The binder covers a mostly helical surface on a STAS domain-containing protein from Pseudoalteromonas, where aromatic and aliphatic side chains lie among polar ones and neighbouring loops complete the site.

Target sequence: MSECFKFPSELTIYEVQETFNEVKSYISDKEEVSFDFSETTEVDSAGLQLIIWVVYHSQKVGLNIETISTNELIEARFKKLGVGISTPKIE

Starting design, a 91-residue minibinder: NNESRRRIRIRAVERGGTATVTAIDENGNTLTRTFPLDDGLLSDDSIDEIMSSVSRFFNGDLSAMFNLIKALHDGKVITARKSIELFDRLA

The two are predicted to dock like this:
Amino acid sequence: MSECFKFPSELTIYEVQETFNEVKSYISDKEEVSFDFSETTEVDSAGLQLIIWVVYHSQKVGLNIETISTNELIEARFKKLGVGISTPKIE
Amino acid sequence: NNESRRRIRIRAVERGGTATVTAIDENGNTLTRTFPLDDGLLSDDSIDEIMSSVSRFFNGDLSAMFNLIKALHDGKVITARKSIELFDRLA
Repeated sequence: MSECFKFPSELTIYEVQETFNEVKSYISDKEEVSFDFSETTEVDSAGLQLIIWVVYHSQKVGLNIETISTNELIEARFKKLGVGISTPKIE
Repeated sequence: NNESRRRIRIRAVERGGTATVTAIDENGNTLTRTFPLDDGLLSDDSIDEIMSSVSRFFNGDLSAMFNLIKALHDGKVITARKSIELFDRLA
């Protein structure tokens, strides 16, 4: 049973280093991961890049991304960048 | 700045075909580097050089590297795709 990594409500340059380290630790011993961005209500360019990198890195190293939970803010930011999340579940 | 979390200040400003990167530590020491732009963007060699310079200036502080990547992207001298690649290099 895989755990879900929940991202903080504020994901900005002030949270990026800590979140980067935490998500690396979460990924480090797993073959299957899930990411929950649904509570993230504030994001700057650094936070957005971290979110994109997390998905990119997980795919690059061959992890199975089981779920990605999003919200309207995150979806709108991805659309603005022209970046799609390539997992089968986006809520 | 009005919080200890904001002691690192890095800006990238595009002007007339060049980018100037300015970094200021909490003691007021400054680093200023200017790079030519190729079609409005930093070359890979320039990115490698500024990454190294900022890393030395902040004694390898990882937060400084995230601040640099954010500043370069906010200044429109790297693409969103390049910023993700730089995150990956820090992993």

All structures and binding effects described here are computed predictions, not measurements.

The binder's second helix lies against target I13, V16, Q17 and F20 and reaches D44, S45 and A46. Its third helix covers target Q49, L50, I52, W53 and Y56. Each design makes one edit to the reference, meaning the best design so far, beginning with the starting sequence.

## Design 1: L62K

Could L62K give the binder a tighter hold on the target? No, the predicted hold is far looser. In the reference, L62 on the second helix rests against target Q17 and F20. With lysine, the binder has no reliable placement. A charged side chain is probably a poor substitute for leucine beside an aromatic ring.

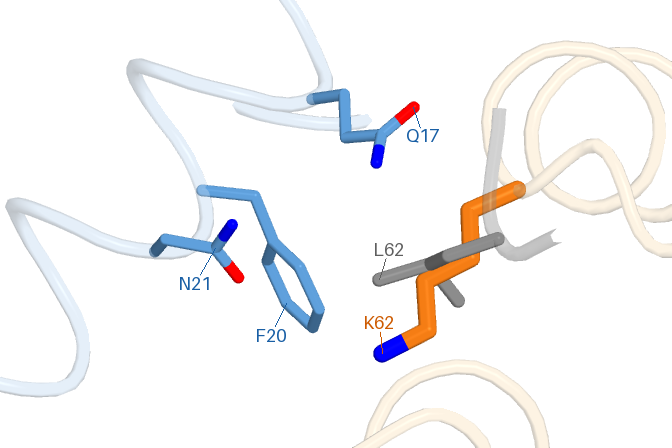
L62K beside target Q17, F20 and N21, with the old side chain in gray, the new one in orange and target residues in blue. Here and below, any dashes link polar atoms that lie close in one sampled model; the text goes by what most predictions agree on, which may be fewer bonds.

## Design 2: L90I

In what direction, if any, would L90I move binding? Downward, by prediction. Binder L90, on the third helix, only grazes target F20 and K24, yet the isoleucine variant yields no dependable complex. Such light contacts do not explain the loss, though isoleucine branches close to the backbone and may suit the helix less well.

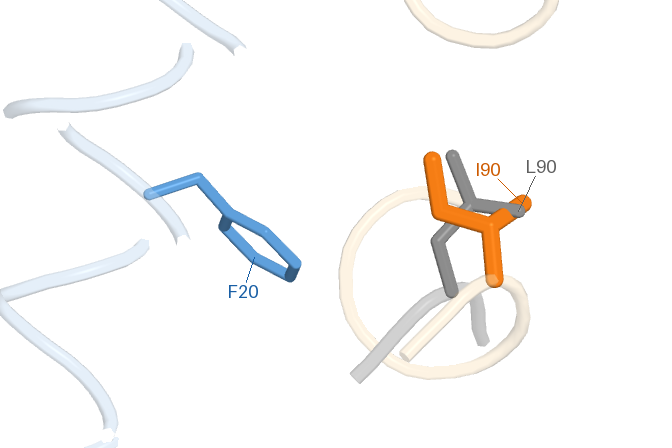
L90I near target F20.

## Design 3: D88V

Would the D88V variant bind less well than the reference? Yes, it is expected to bind far less well. Binder D88, on the third helix, touches and hydrogen-bonds to target W53 and forms a salt bridge with K60. Valine can make neither polar interaction, which may be why its complex cannot be modelled with confidence.

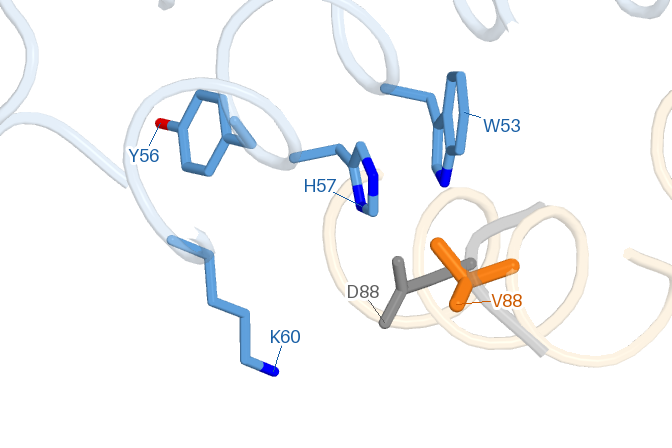
D88V with target W53, Y56, H57 and K60.

## Design 4: S63F

What happens to binding when the binder carries S63F? Predicted binding improves greatly. Serine at this second-helix position offers only a backbone hydrogen bond to target Q17. Phenylalanine keeps that bond and lays its ring against target I13 and Y14. Elsewhere, binder F87 gains contact with target F20, while binder D88 loses its packing against W53.

Covering the hydrophobic side chains of a target loop is the likely source of the gain. The S63F design becomes the reference.

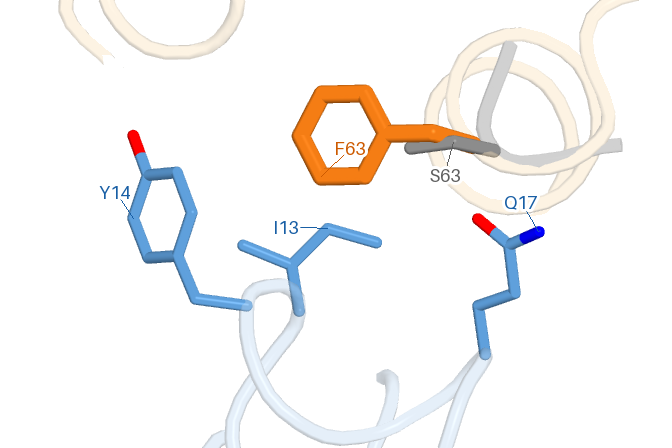
S63F with target I13, Y14 and Q17.

## Design 5: I84R

Should the I84R variant be considered a downgrade? Yes, a large predicted downgrade. Binder I84, on the third helix, nestles against target I52, W53 and Y56. With arginine, no convincing bound arrangement emerges. This largely nonpolar patch probably cannot accommodate so long a side chain or compensate for burying its charge.

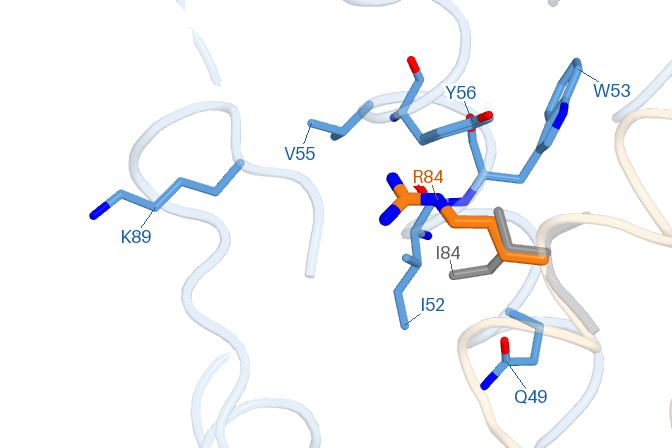
I84R, laid onto the reference's pose, near target Q49, I52, W53 and Y56.

## Design 6: F87M

Were the binder to carry F87M, how would it fare? Likely on par with the reference, according to the prediction. Binder F87 reaches from the third helix to target V16, F20, Q49, L50 and W53. Methionine retains Q49, L50 and W53 but loses V16 and F20, while binder D88 gains packing against target W53 and Y56.

A flexible hydrophobic side chain seems an adequate substitute, perhaps helped by its neighbour's new contacts. The reference keeps F87.

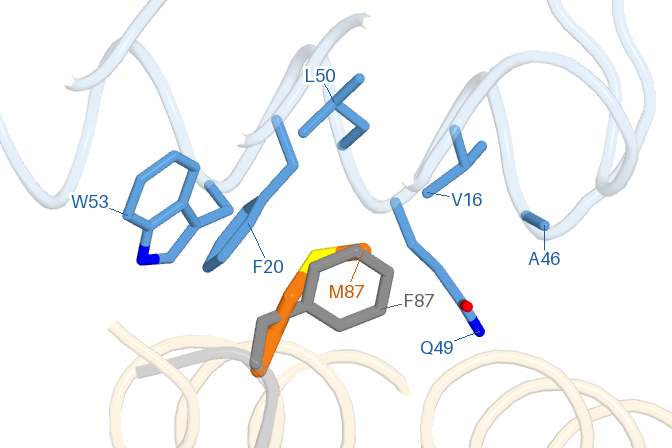
F87M among target V16, F20, Q49, L50 and W53.

## Design 7: F87R

Could F87R tighten the binder's hold? No, the computed hold is much looser. Where phenylalanine sits among target V16, F20, Q49, L50 and W53, arginine leaves the binder's placement uncertain. Since methionine is tolerated, losing the ring is unlikely to be the main problem. Bringing a charge into a hydrophobic pocket is the more plausible cause.

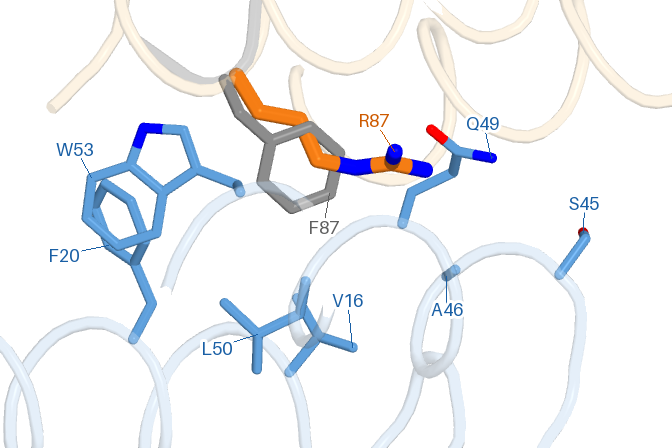
F87R, laid onto the reference's pose, among target V16, F20, Q49, L50 and W53.

## Design 8: R81K

Which way, if at all, would R81K move binding? Predicted binding stays about where it is. Neither arginine nor lysine at this third-helix position makes lasting contact with the target. Both are positively charged, so the interface presumably feels little difference. The edit is not carried forward.

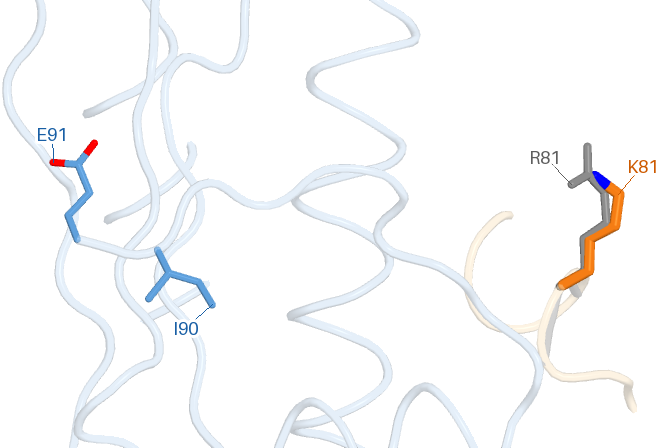
R81K with target I90 and E91.

## Design 9: I84Y

Would the I84Y variant bind less well than the reference? Yes, far less well in the prediction. Tyrosine still meets target W53 and Y56, but it loses the contact that isoleucine makes with target I52. Taken with I84R, this suggests that the site selects for shape as well as hydrophobicity: a compact, branched side chain fits where a long chain or a broad ring does not.

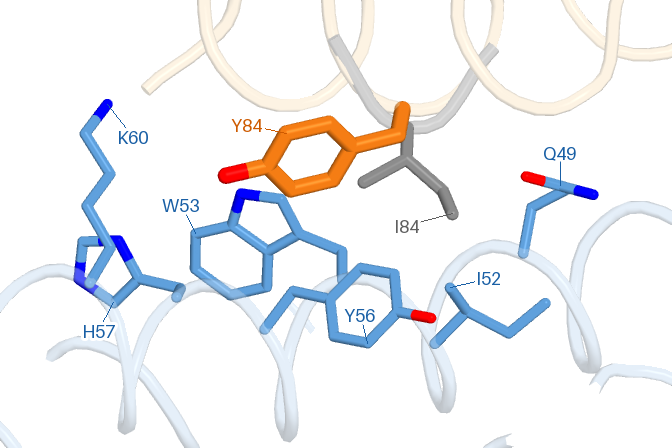
I84Y with target Q49, I52, W53 and Y56.

## Design 10: F63I

What becomes of binding with F63I? It is predicted to deteriorate sharply. Binder F63 covers target I13 and Y14 while its backbone bonds to Q17, whereas the isoleucine variant finds no well-defined position on the target. With both serine and isoleucine well behind phenylalanine, the reach and flat face of the ring appear to matter beyond hydrophobicity alone.

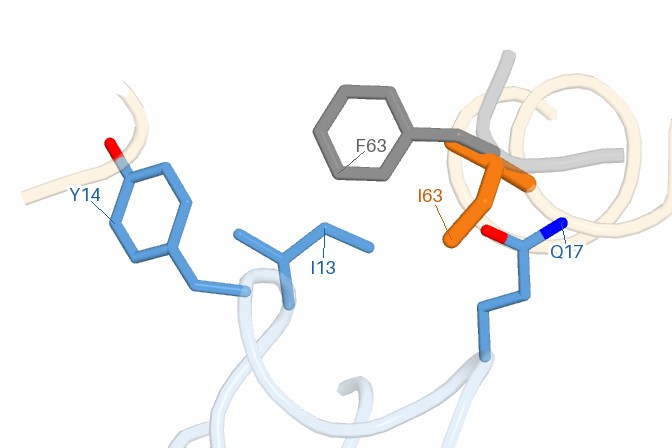
F63I beside target I13, Y14 and Q17.

## Design 11: K70H

Does K70H count as a downgrade from the reference? Yes, it is modelled as a severe one. Binder K70, on the second helix, lies against target I13 and A46. With histidine, the complex is too uncertain to assign contacts. Lysine's long, flexible hydrocarbon stem can serve as a packing surface, and a shorter, rigid, polar ring may be unable to take its place.

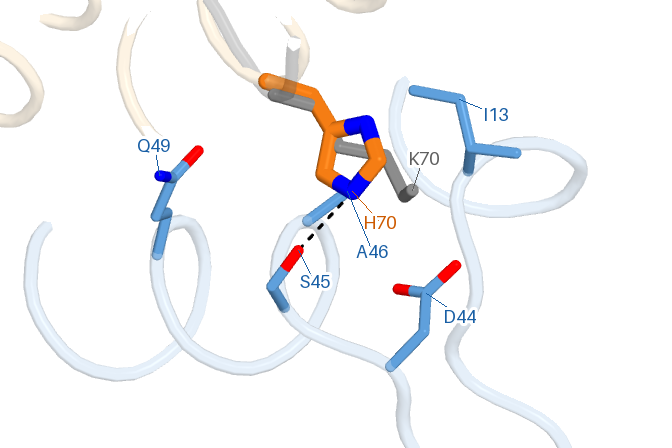
K70H near target I13, D44, S45 and A46.

## Design 12: H73F

How would a binder carrying H73F fare against the target? Likely better than the reference, the prediction says. Histidine at this second-helix position only brushes target Q49. Phenylalanine settles against target S45 and L81. Meanwhile, binder D88 regains packing against target W53, and binder K70 loses its contact with I13.

The nonpolar ring probably makes a better partner for the target's leucine, drawing a marginal position into the interface. The reference is now S63F+H73F.

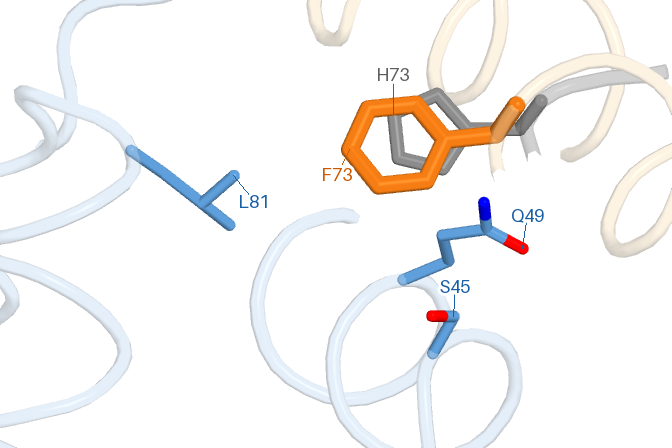
H73F with target S45, Q49 and L81.

## Design 13: A80I

Could A80I give the binder a firmer grip? Yes, the predicted grip is firmer. Alanine at this third-helix position has no persistent contact with the target, while isoleucine reaches target I52. Binder I69 also gains a backbone hydrogen bond to target Q49. In exchange, binder R5 loses a hydrogen bond to target Q17, and binder R6 and D88 lose packing against Y14 and W53, respectively.

Filling the space beside a hydrophobic target residue seems to outweigh those losses. The reference becomes S63F+H73F+A80I.

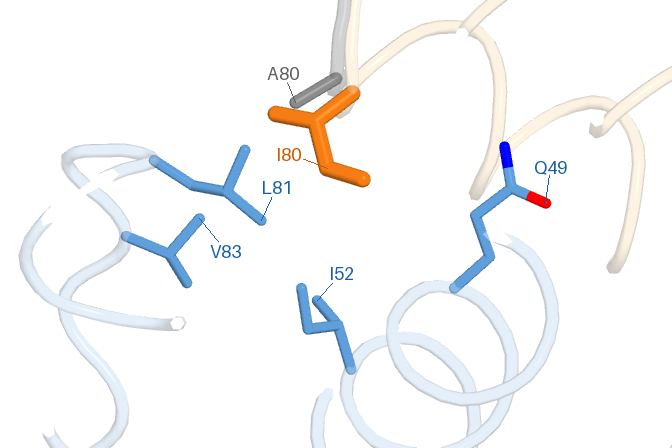
A80I with target Q49, I52, L81 and V83.

## Design 14: A91L

In what direction, if any, would A91L shift binding? In neither, as computed binding stays roughly level. The binder's last residue lies beyond the third helix and touches target F20. Leucine keeps that contact and adds target K24 and W53, while binder I84 loses contact with target Q49. Extra packing may be worth little at a chain end, which tends to be mobile. The reference keeps A91.

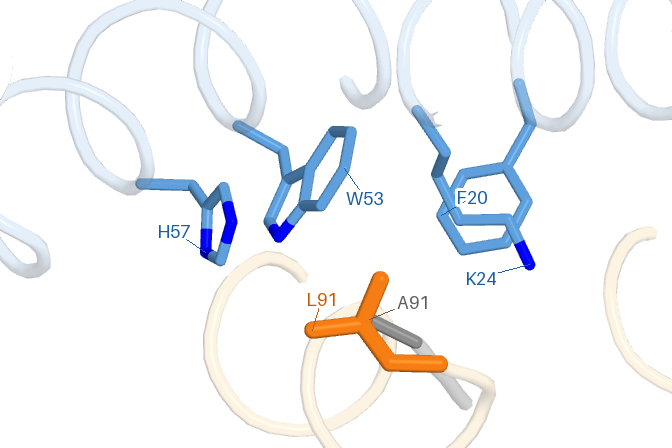
A91L near target F20, K24, W53 and H57.

## Design 15: F66N

Would the F66N variant bind more weakly than the reference? Yes, it is predicted to bind far more weakly. Binder F66, on the second helix, presses against target V16, Q17 and F20. Asparagine only skims I13, V16 and Q17. Hydrogen bonds also disappear between binder F63 and target Q17, and from binder I69 and S83 to target Q49.

The smaller, polar side chain probably leaves hydrophobic surface poorly covered and may alter how both helices sit.

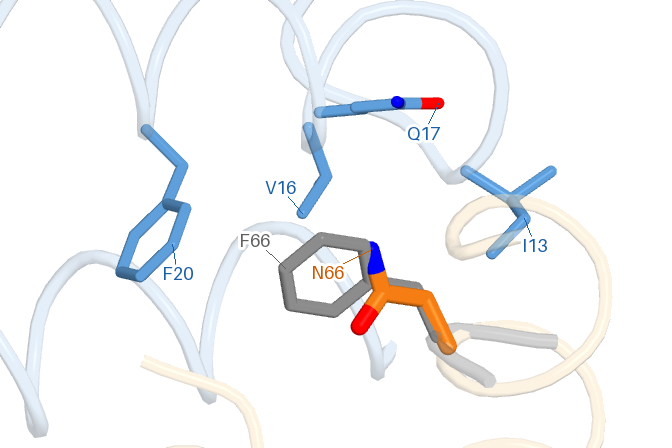
F66N with target I13, V16, Q17 and F20.

## Design 16: F87W

What happens to binding when the binder carries F87W? It is expected to stay about level. Like phenylalanine, tryptophan contacts target V16, F20, Q49, L50 and W53, and it adds a hydrogen bond to Q49. Binder K70 regains contact with target I13, but binder F63 loses its hydrogen bond to Q17, and binder I69 and S83 lose theirs to Q49.

The pocket appears to accept the larger ring, with gains and losses roughly cancelling, so F87 stays. The same hydrogen bonds vanish with F66N, which suggests that its poor showing owes more to lost packing.

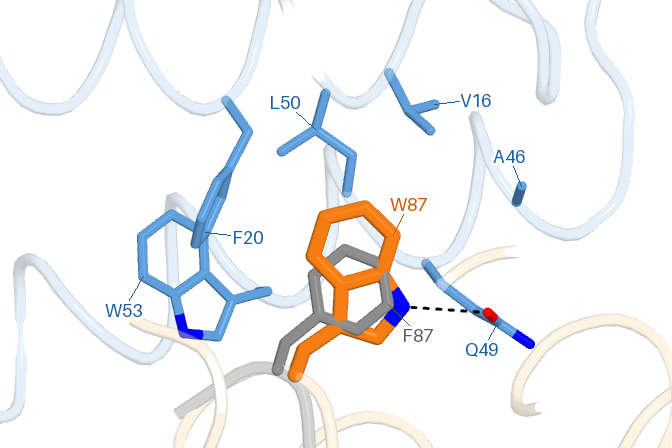
F87W among target V16, F20, Q49, L50 and W53.

## The best design and its interface

The best design overall is S63F+H73F+A80I, predicted to bind far better than the starting design and modelled with a confident interface.

Its sequence: NNESRRRIRIRAVERGGTATVTAIDENGNTLTRTFPLDDGLLSDDSIDEIMSSVSRFFNGDLFAMFNLIKALFDGKVITIRKSIELFDRLA

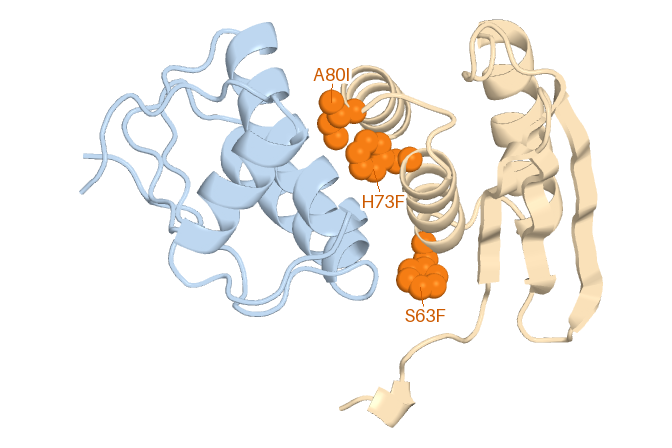
The whole final complex, with the target in pale blue, the binder in pale orange and the side chains of S63F+H73F+A80I as orange spheres.

The predictions favor a broad hydrophobic face built from the binder's second and third helices. On the second helix, they favor phenylalanine at 63 over target I13 and Y14, at 66 against V16, Q17 and F20, and at 73 against S45 and L81. Leucine at 62 and lysine at 70 are worth keeping, although each is compared with only one alternative.

On the third helix, they favor isoleucine at 80 and 84, both reaching target I52. Position 87 calls for a large hydrophobic side chain, with phenylalanine, methionine and tryptophan about equal. Aspartate at 88 supplies a polar partner for target W53 and K60, and leucine is preferred to isoleucine at 90. The edits at 81 and 91 make little predicted difference.

The predictions argue against positive charge at 62, 84 or 87, a small polar residue at 66, and loss of the acid at 88. They also disfavor isoleucine at 63 and tyrosine at 84, so each hydrophobic patch on this target appears to need a side chain of suitable shape as well as suitable chemistry.